A leucine at the very end of the target chain lay at the heart of the site, where the starting nanobody gathered aromatic and aliphatic side chains around it. The target was a Sigma-70 family RNA polymerase sigma factor, or possibly one domain of it. All structures and binding changes were computed, not measured.

Target sequence: MIISDFTVPELNYFRENCNFVGLEIRVFDLRSQGVPLEEIAEILNMSVDGVKKISRKVNKKIIRVL

Starting nanobody, numbered sequentially along the chain: QVQLVESGGGLVQAGGSLRLSCAASGSTFSISFFGWYRQAPGKERELVAAIFTGSGYTYYADSVKGRFTISRDNAKNTVYLQMNSLKPEDTAVYYCAAKDFSKGVAYWGQGTQVTVSS

In silico complex, binder last:
């Protein structure tokens, strides 16, 4: 799932409906800007595997509101 | 108002193919999303494939990746689901849905039956 391909109205729909919590909000926003997961991990000062886990949760929440 | 009419369902042998159509009519200019959903007896309705009208992004459920393809013909206001390599587990009623994200509304078709025999 490539979140940076979504338009602003599509991204706003997900922000309003997905109930993102904690770091999910930050991961969603950075992914929407096209930031690779490795760079997100550096920005958030956490492991790449930790970011991947959060990123998968973000994807599941997006699919739930479809 | 948007109206959706599905067609193309039927009985097919395992390994076969079907193409579903969803003809959209009415005020479709604000539609943000088209999705194909399916519901088998005793199961919850599940999203199978989707296309976003703004971005063009497509989504597929893991169970159908590589076998199903969603596409859109803007001139005909029609969304298609090409279903290849069909399995008995694909047996369900298939529904087309359209969503207008700005209004927060969804429109649903009546559904078309797909039955895959072994």
């Amino acid at each position: 799932m490539i979140i940076s391909d979504f338009t602003v109205p599509e991204l706003n729909y997900f922000r309003e409906n997905c109930n993102f919590v904690g770091l999910e909000i930050r991961v969603f926003d950075l992914r929407s800007q096209g930031v690779p997961l490795e760079e997100i991990a550096e920005i958030l000062n956490m492991s790449v595997d930790g970011v991947k886990k959060i990123s998968r949760k973000v994807n599941k929440k997006i699919i739930r509101v479809l | 108002q948007v109206q959706l009419v599905e067609s193309g369902g039927g009985l097919v042998q395992a390994g076969g193919s079907l193409r579903l159509s969803c003809a959209a009519s009415g005020s479709t200019f604000s539609i943000s999303f088209f999705g194909w959903y399916r519901q088998a007896p005793g199961k919850e309705r599940e999203l199978v494939a989707a296309i976003f009208t703004g971005s063009g992004y497509t989504y597929y459920a893991d169970s159908v990746k590589g076998r199903f393809t969603i596409s859109r013909d803007n001139a005909k206001n029609t969304v298609y689901l090409q279903m290849n390599s069909l399995k008995p587990e694909d047996t369900a009623v298939y529904y087309c849905a359209a969503k207008d994200f700005s209004k927060g509304v969804a429109y649903w078709g009546q559904g078309t039956q797909v039955t895959v025999s072994s």

That leucine, L66, was contacted by the binder's F33 in CDR1, Y37 and L47 in the framework, and F52 in CDR2, while Y37 and the CDR3 residue K99 hydrogen-bonded to its backbone. CDR2 also covered the target's M1, F6, E10, F14 and I63, and F101 in CDR3 rested against target Y13. Each round started from the best design so far, called the template.

In round 1, F33W gave a binder predicted to be looser than the template. F33 had packed on target L66, and the tryptophan variant could not be placed with confidence. The fused rings of tryptophan may have been too broad for the space beside the leucine.

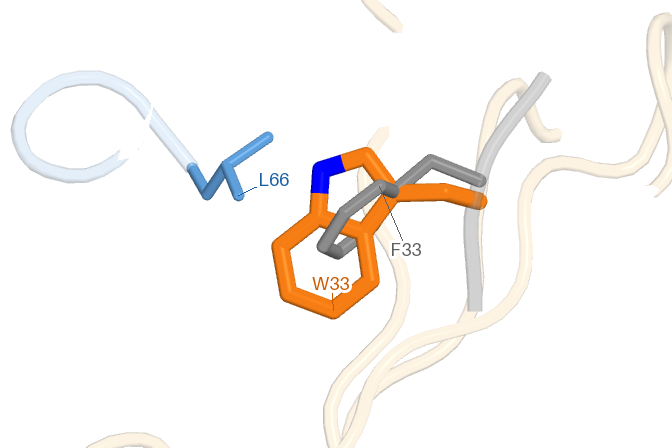
F33W is shown beside target L66, with the old side chain in gray, the new one in orange and the target residue in blue. Only one of the repeated predictions is pictured each time, with dashes for its possible hydrogen bonds; some don't hold up in repeat predictions, and the text doesn't count them.

Following F52Y in round 2, the binder was predicted to hold the target less tightly. F52 had lain against target F6, E10, F14 and L66, and no reliable pose emerged for the variant. Tyrosine adds only a hydroxyl, but in these largely nonpolar surroundings that group may have lacked room or a hydrogen-bond partner.

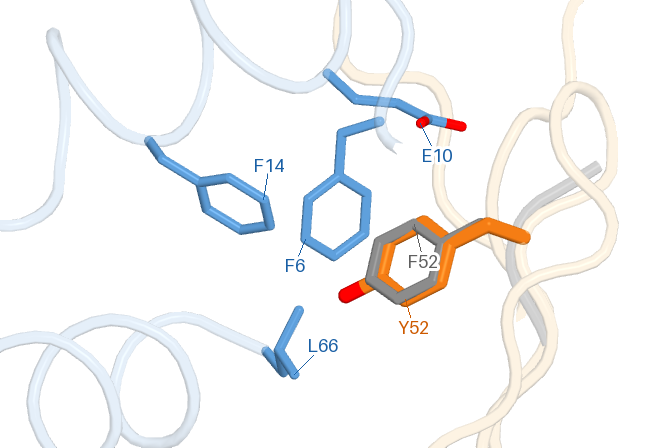
F52Y is laid onto the template's pose among target F6, E10, F14 and L66.

Round 3 combined F33Y, K99D and F101Y, after which modelled binding deteriorated. In the template, F33 had packed on target L66, K99 had bonded to its backbone, and F101 had met target Y13. The variant's placement was uncertain. Aspartate cannot donate a hydrogen bond as lysine does, and it reverses the charge near the end of the target chain, but the loss could not be assigned to any one mutation.

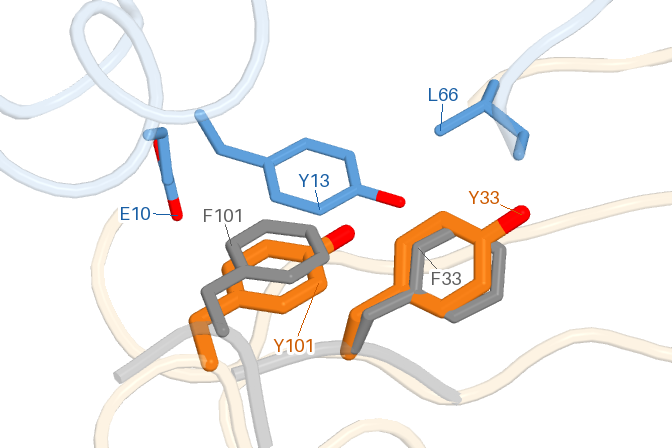
F101Y and F33Y are laid onto the template's pose with target E10, Y13 and L66.

Round 4 examined Y59S, which impaired predicted binding. The ring of Y59 in CDR2 had leaned on I63 in a target helix, and the serine variant found no dependable pose. Serine keeps a hydroxyl but probably could not reach the isoleucine or cover its nonpolar surface. The starting design remained the template.

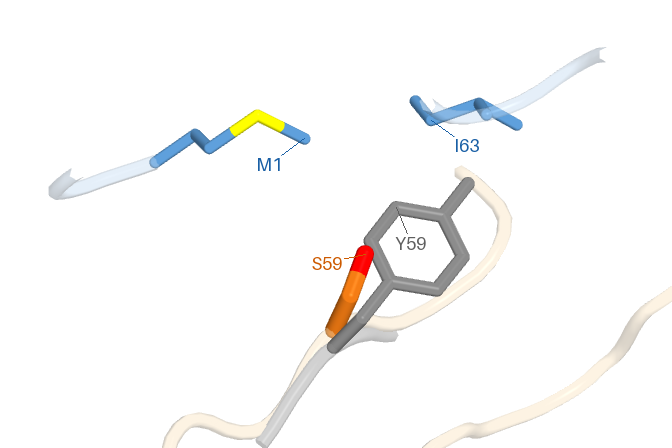
Y59S is shown with target M1 and I63.

In round 5, G104P was expected to strengthen the complex. Neither glycine nor proline at this CDR3 position touched the target consistently, although binder Y59 gained packing on target M1. Glycine allows many backbone conformations and proline very few, so the mutation may have steadied the loop in a shape suited to binding. G104P was carried forward.

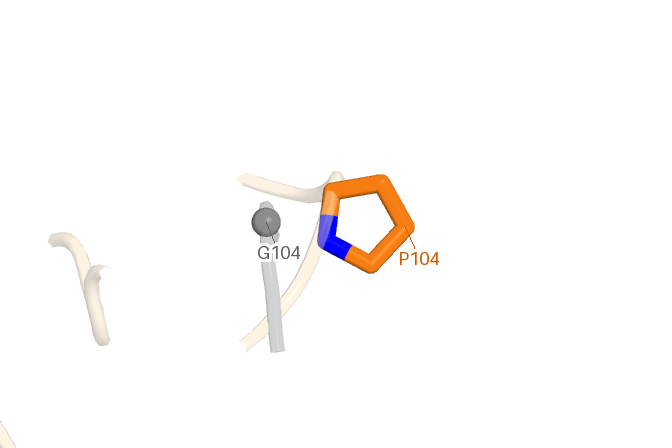
G104P is shown with the old binder laid onto the new pose and no target residue near enough to draw.

The computed effect of Y57F on binding, in round 6, was unfavorable. In this template, Y57 of CDR2 packed on target M1, I2 and F6 and hydrogen-bonded to the I2 backbone. Phenylalanine kept M1 and F6 but lost I2, and binder Y59 no longer reached M1. The hydroxyl therefore seemed useful in this particular arrangement, as a tether to the start of the target chain.

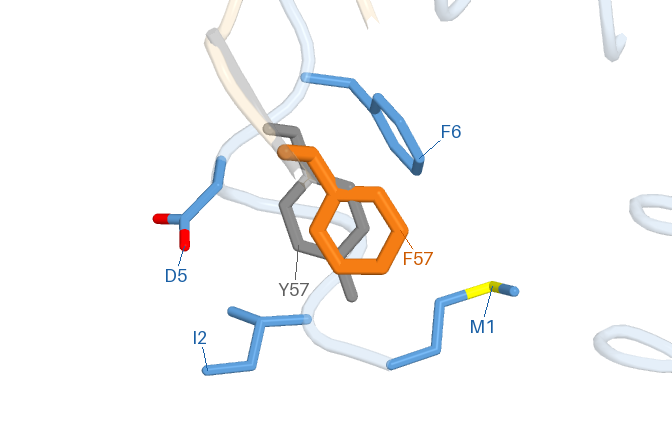
Y57F is shown with target M1, I2, D5 and F6.

In round 7, K99I gave a binder predicted to be far looser than the template. K99 had packed on target L66 and hydrogen-bonded to the backbones of V65 and L66, whereas the variant had no trustworthy placement. An isoleucine side chain cannot make those bonds, and in this template apparently nothing made up for them.

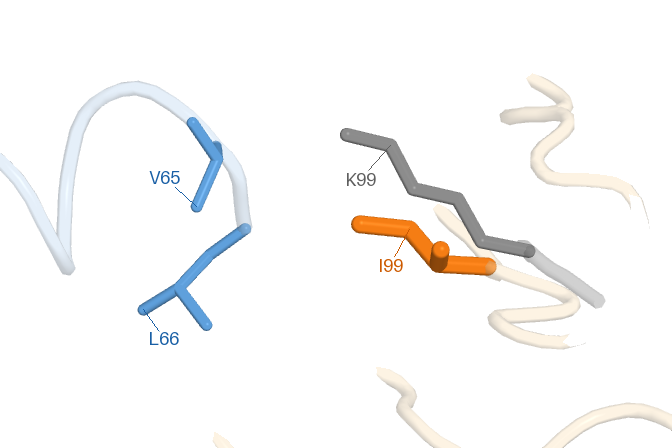
K99I is shown with target V65 and L66.

Following F33Y alone in round 8, the binder was predicted to grip the target more tightly. Tyrosine packed on target L66 as phenylalanine had, and binder Y59 lost its contact with target M1, so the contacts did not explain the gain. Unlike tryptophan, tyrosine preserves the width of the original ring, which may be why it fitted. The result also suggested that the loss in round 3 had come from the other mutations or from the combination. F33Y joined G104P in the template.

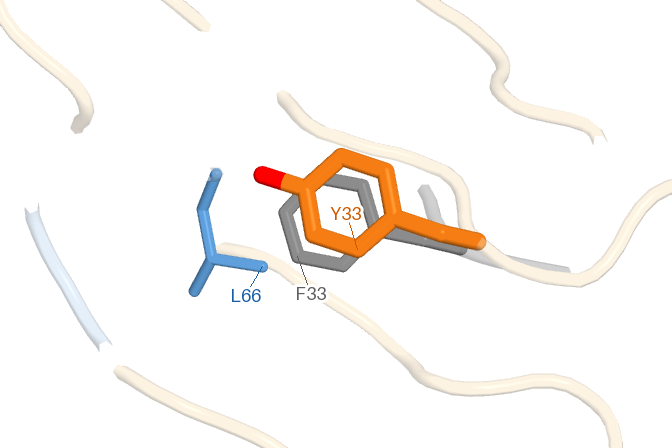
F33Y is shown beside target L66.

After K103T in round 9, modelled binding remained comparable. Neither residue at this CDR3 position made a lasting contact with the target, which was consistent with the lysine's charge and length mattering little. Binder Y57 picked up packing on target D5 without evident benefit, and the mutation was not kept.

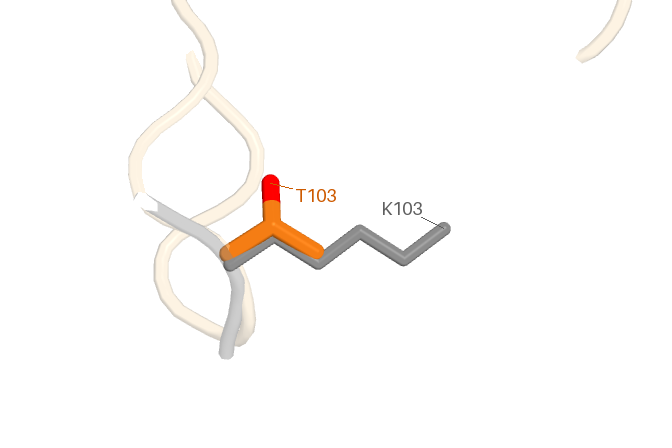
K103T is shown with no target residue near enough to draw.

Round 10 examined K99P, which severely impaired predicted binding. The lysine's hydrogen bonds to target V65 and L66 and its packing on L66 disappeared, and proline only grazed target E10. The binder also shifted. Its S32 bonded to target E10, Y33 met target F6 and Y37 packed on L66, but F52 came away from target E10, F14 and L66. Proline may have distorted the base of CDR3, and the new contacts apparently did not repay those lost.

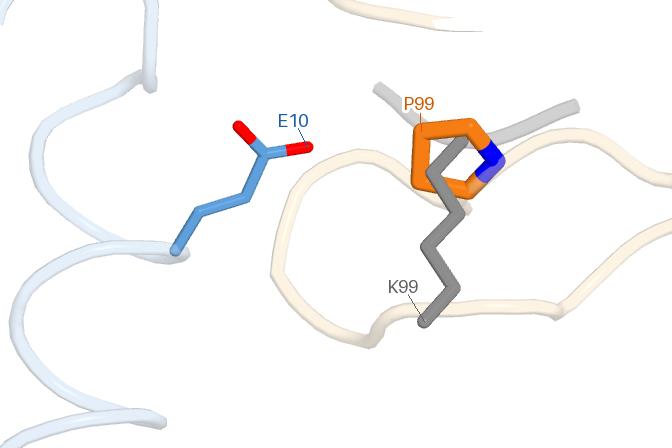
K99P is shown near target E10, with the old binder laid onto the new pose.

In round 11, Y59R was expected to weaken the complex greatly. Y59 had packed on target I63, and the arginine variant could not be positioned reliably. Arginine has the reach that serine lacked, but it is flexible and charged. Together, the two substitutions suggested that this hydrophobic patch preferred the face of an aromatic ring.

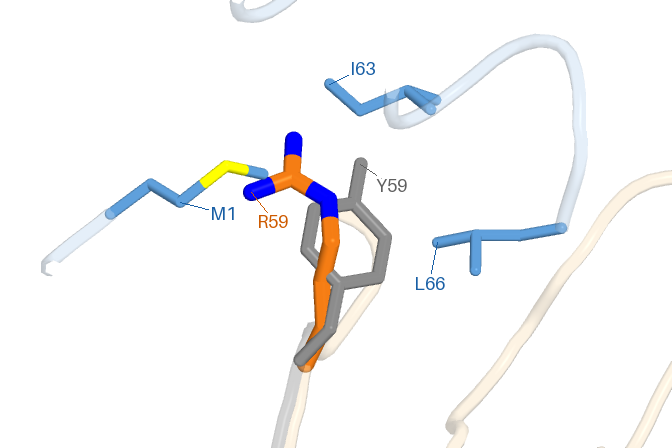
Y59R is shown with target M1, I63 and L66.

The computed effect of F101Y on binding, in round 12, was strongly unfavorable. F101 had lain against E10 and Y13 along a target helix, and the variant yielded no convincing pose. As at binder position 52, an added hydroxyl may have been crowded, or shielded from water without finding a partner. This mutation could also have contributed to the loss in round 3.

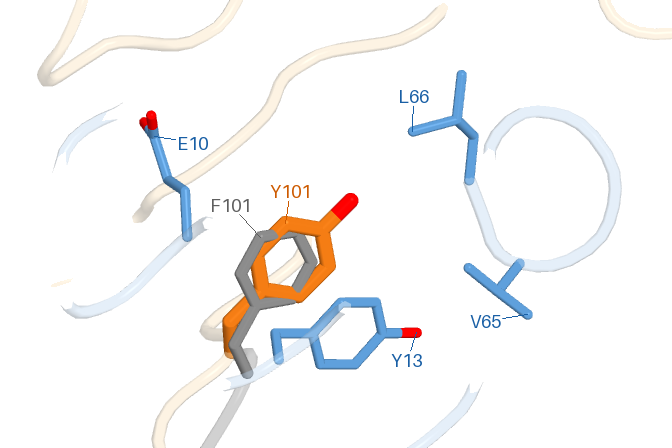
F101Y is shown with target E10, Y13, V65 and L66.

In round 13, S55R gave a binder predicted to be looser than the template. S55 in CDR2 had packed on target F6 and hydrogen-bonded to target E10 through both its side chain and its backbone. Arginine instead packed on target D5 and formed a salt bridge with it. Binder Y37 and P104 gained contacts with target L66 and Y13, respectively, but G54 lost its backbone bond to E10 and F52 left target F14. The salt bridge was probably a poor exchange for the close hydrogen bonding around the glutamate.

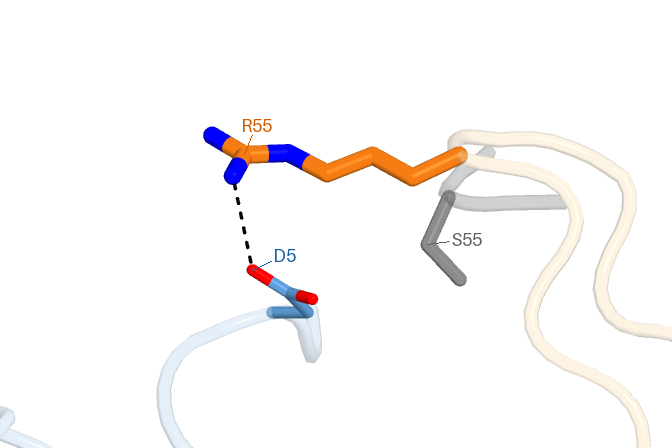
S55R is shown with target D5, with the old binder laid onto the new pose.

Following T53N in round 14, the binder was predicted to bind less tightly. Both residues merely brushed target E10, so the contacts offered no explanation. The branched threonine may have helped to shape CDR2 next to F52.

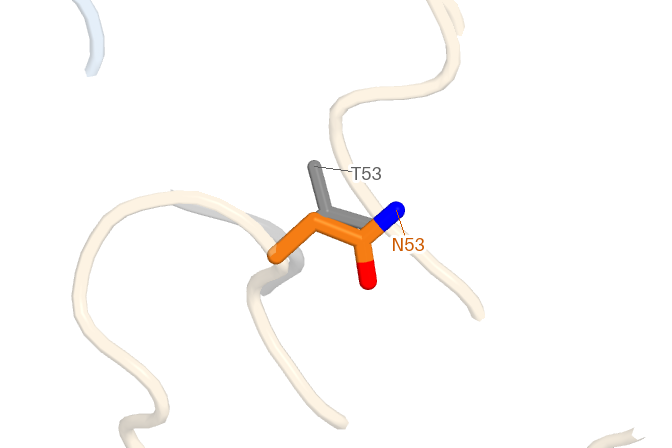
T53N is shown with no target residue near enough to draw.

Round 15 combined F52T, T53N and Y57N, after which modelled binding deteriorated sharply. F52 had covered target F6, E10, F14 and L66, Y57 had covered M1 and F6, and T53 had scarcely reached E10. The variant's position was unresolved. Replacing both rings with small polar side chains probably stripped CDR2 of much of its packing surface, although T53N had been unfavorable alone and the contributions could not be separated. The template still carried only G104P and F33Y.

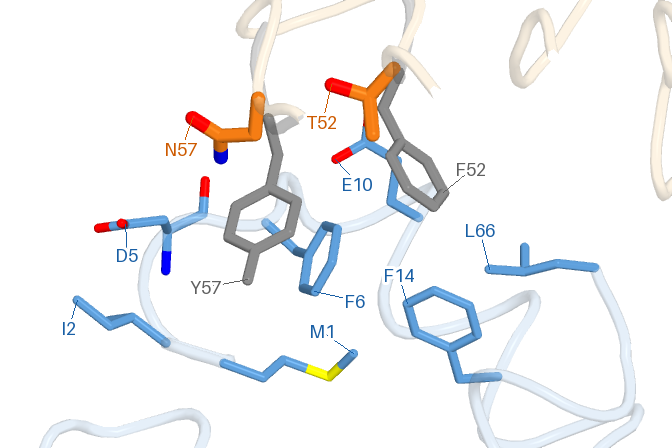
Y57N and F52T are laid onto the template's pose with target M1, I2, D5, F6, E10, F14 and L66.

In round 16, Y57F, K99I and A106T together were expected to strengthen the complex greatly. F57 kept target M1 but gave up F6. I99 lost the lysine's hydrogen bonds to the backbones of target V65 and L66 and only skimmed L66, while position 106 in CDR3 had no steady contact as either alanine or threonine. Elsewhere, binder S32 gained a hydrogen bond to target E10 as G54 lost its own, Y37 gained packing on L66 as L47 lost it, and S55 moved from target F6 to D5.

Y57F and K99I had each been unfavorable alone, on a template that lacked F33Y. A106T was never tested alone, so no single mutation could take the credit. The combination may have allowed a rearranged interface that no longer depended on the lysine, although the contacts did not account for the size of the gain. All three mutations were kept.

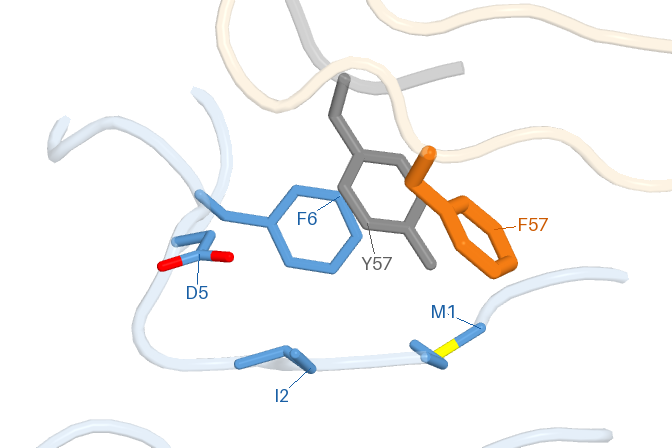
Y57F is shown with target M1, I2, D5 and F6.

The best design overall came from round 16. It carried F33Y, Y57F, K99I, G104P and A106T, had a confidently modelled interface, and was predicted to bind far better than the starting nanobody.

Final sequence: QVQLVESGGGLVQAGGSLRLSCAASGSTFSISYFGWYRQAPGKERELVAAIFTGSGFTYYADSVKGRFTISRDNAKNTVYLQMNSLKPEDTAVYYCAAIDFSKPVTYWGQGTQVTVSS

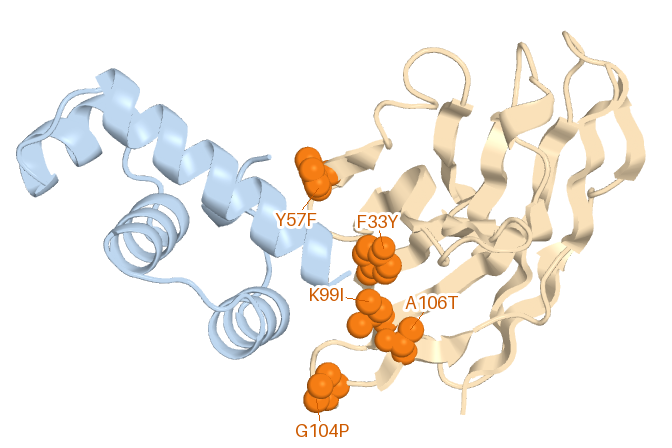
The whole final complex is shown with the target in pale blue, the binder in pale orange and the side chains that differ from the start as orange spheres.

Against this target, the predictions favored a largely aromatic surface around L66 and the neighboring helices. They favored phenylalanine at binder position 52, against target F6, E10, F14 and L66, and at 101, against target P9, E10, Y13 and L66. Tyrosine suited position 33 on L66 and position 59 on target I63, with the unmutated Y37 adding packing on L66. Position 57 kept an aromatic ring on target M1. Proline was favored at 104, where it ultimately met target Y13. Small polar residues completed the interface, with binder S32 bonding to target E10, S55 lying on D5 and S102 on P9.

The predictions disfavored an added hydroxyl at binder position 52 or 101, tryptophan at 33, serine or arginine at 59, arginine at 55, asparagine at 53 and proline at 99. Giving up the polar groups of K99 and Y57 was favored only jointly, alongside A106T and with F33Y already present, so the preferred side chains at those positions appeared to depend on the rest of the binder.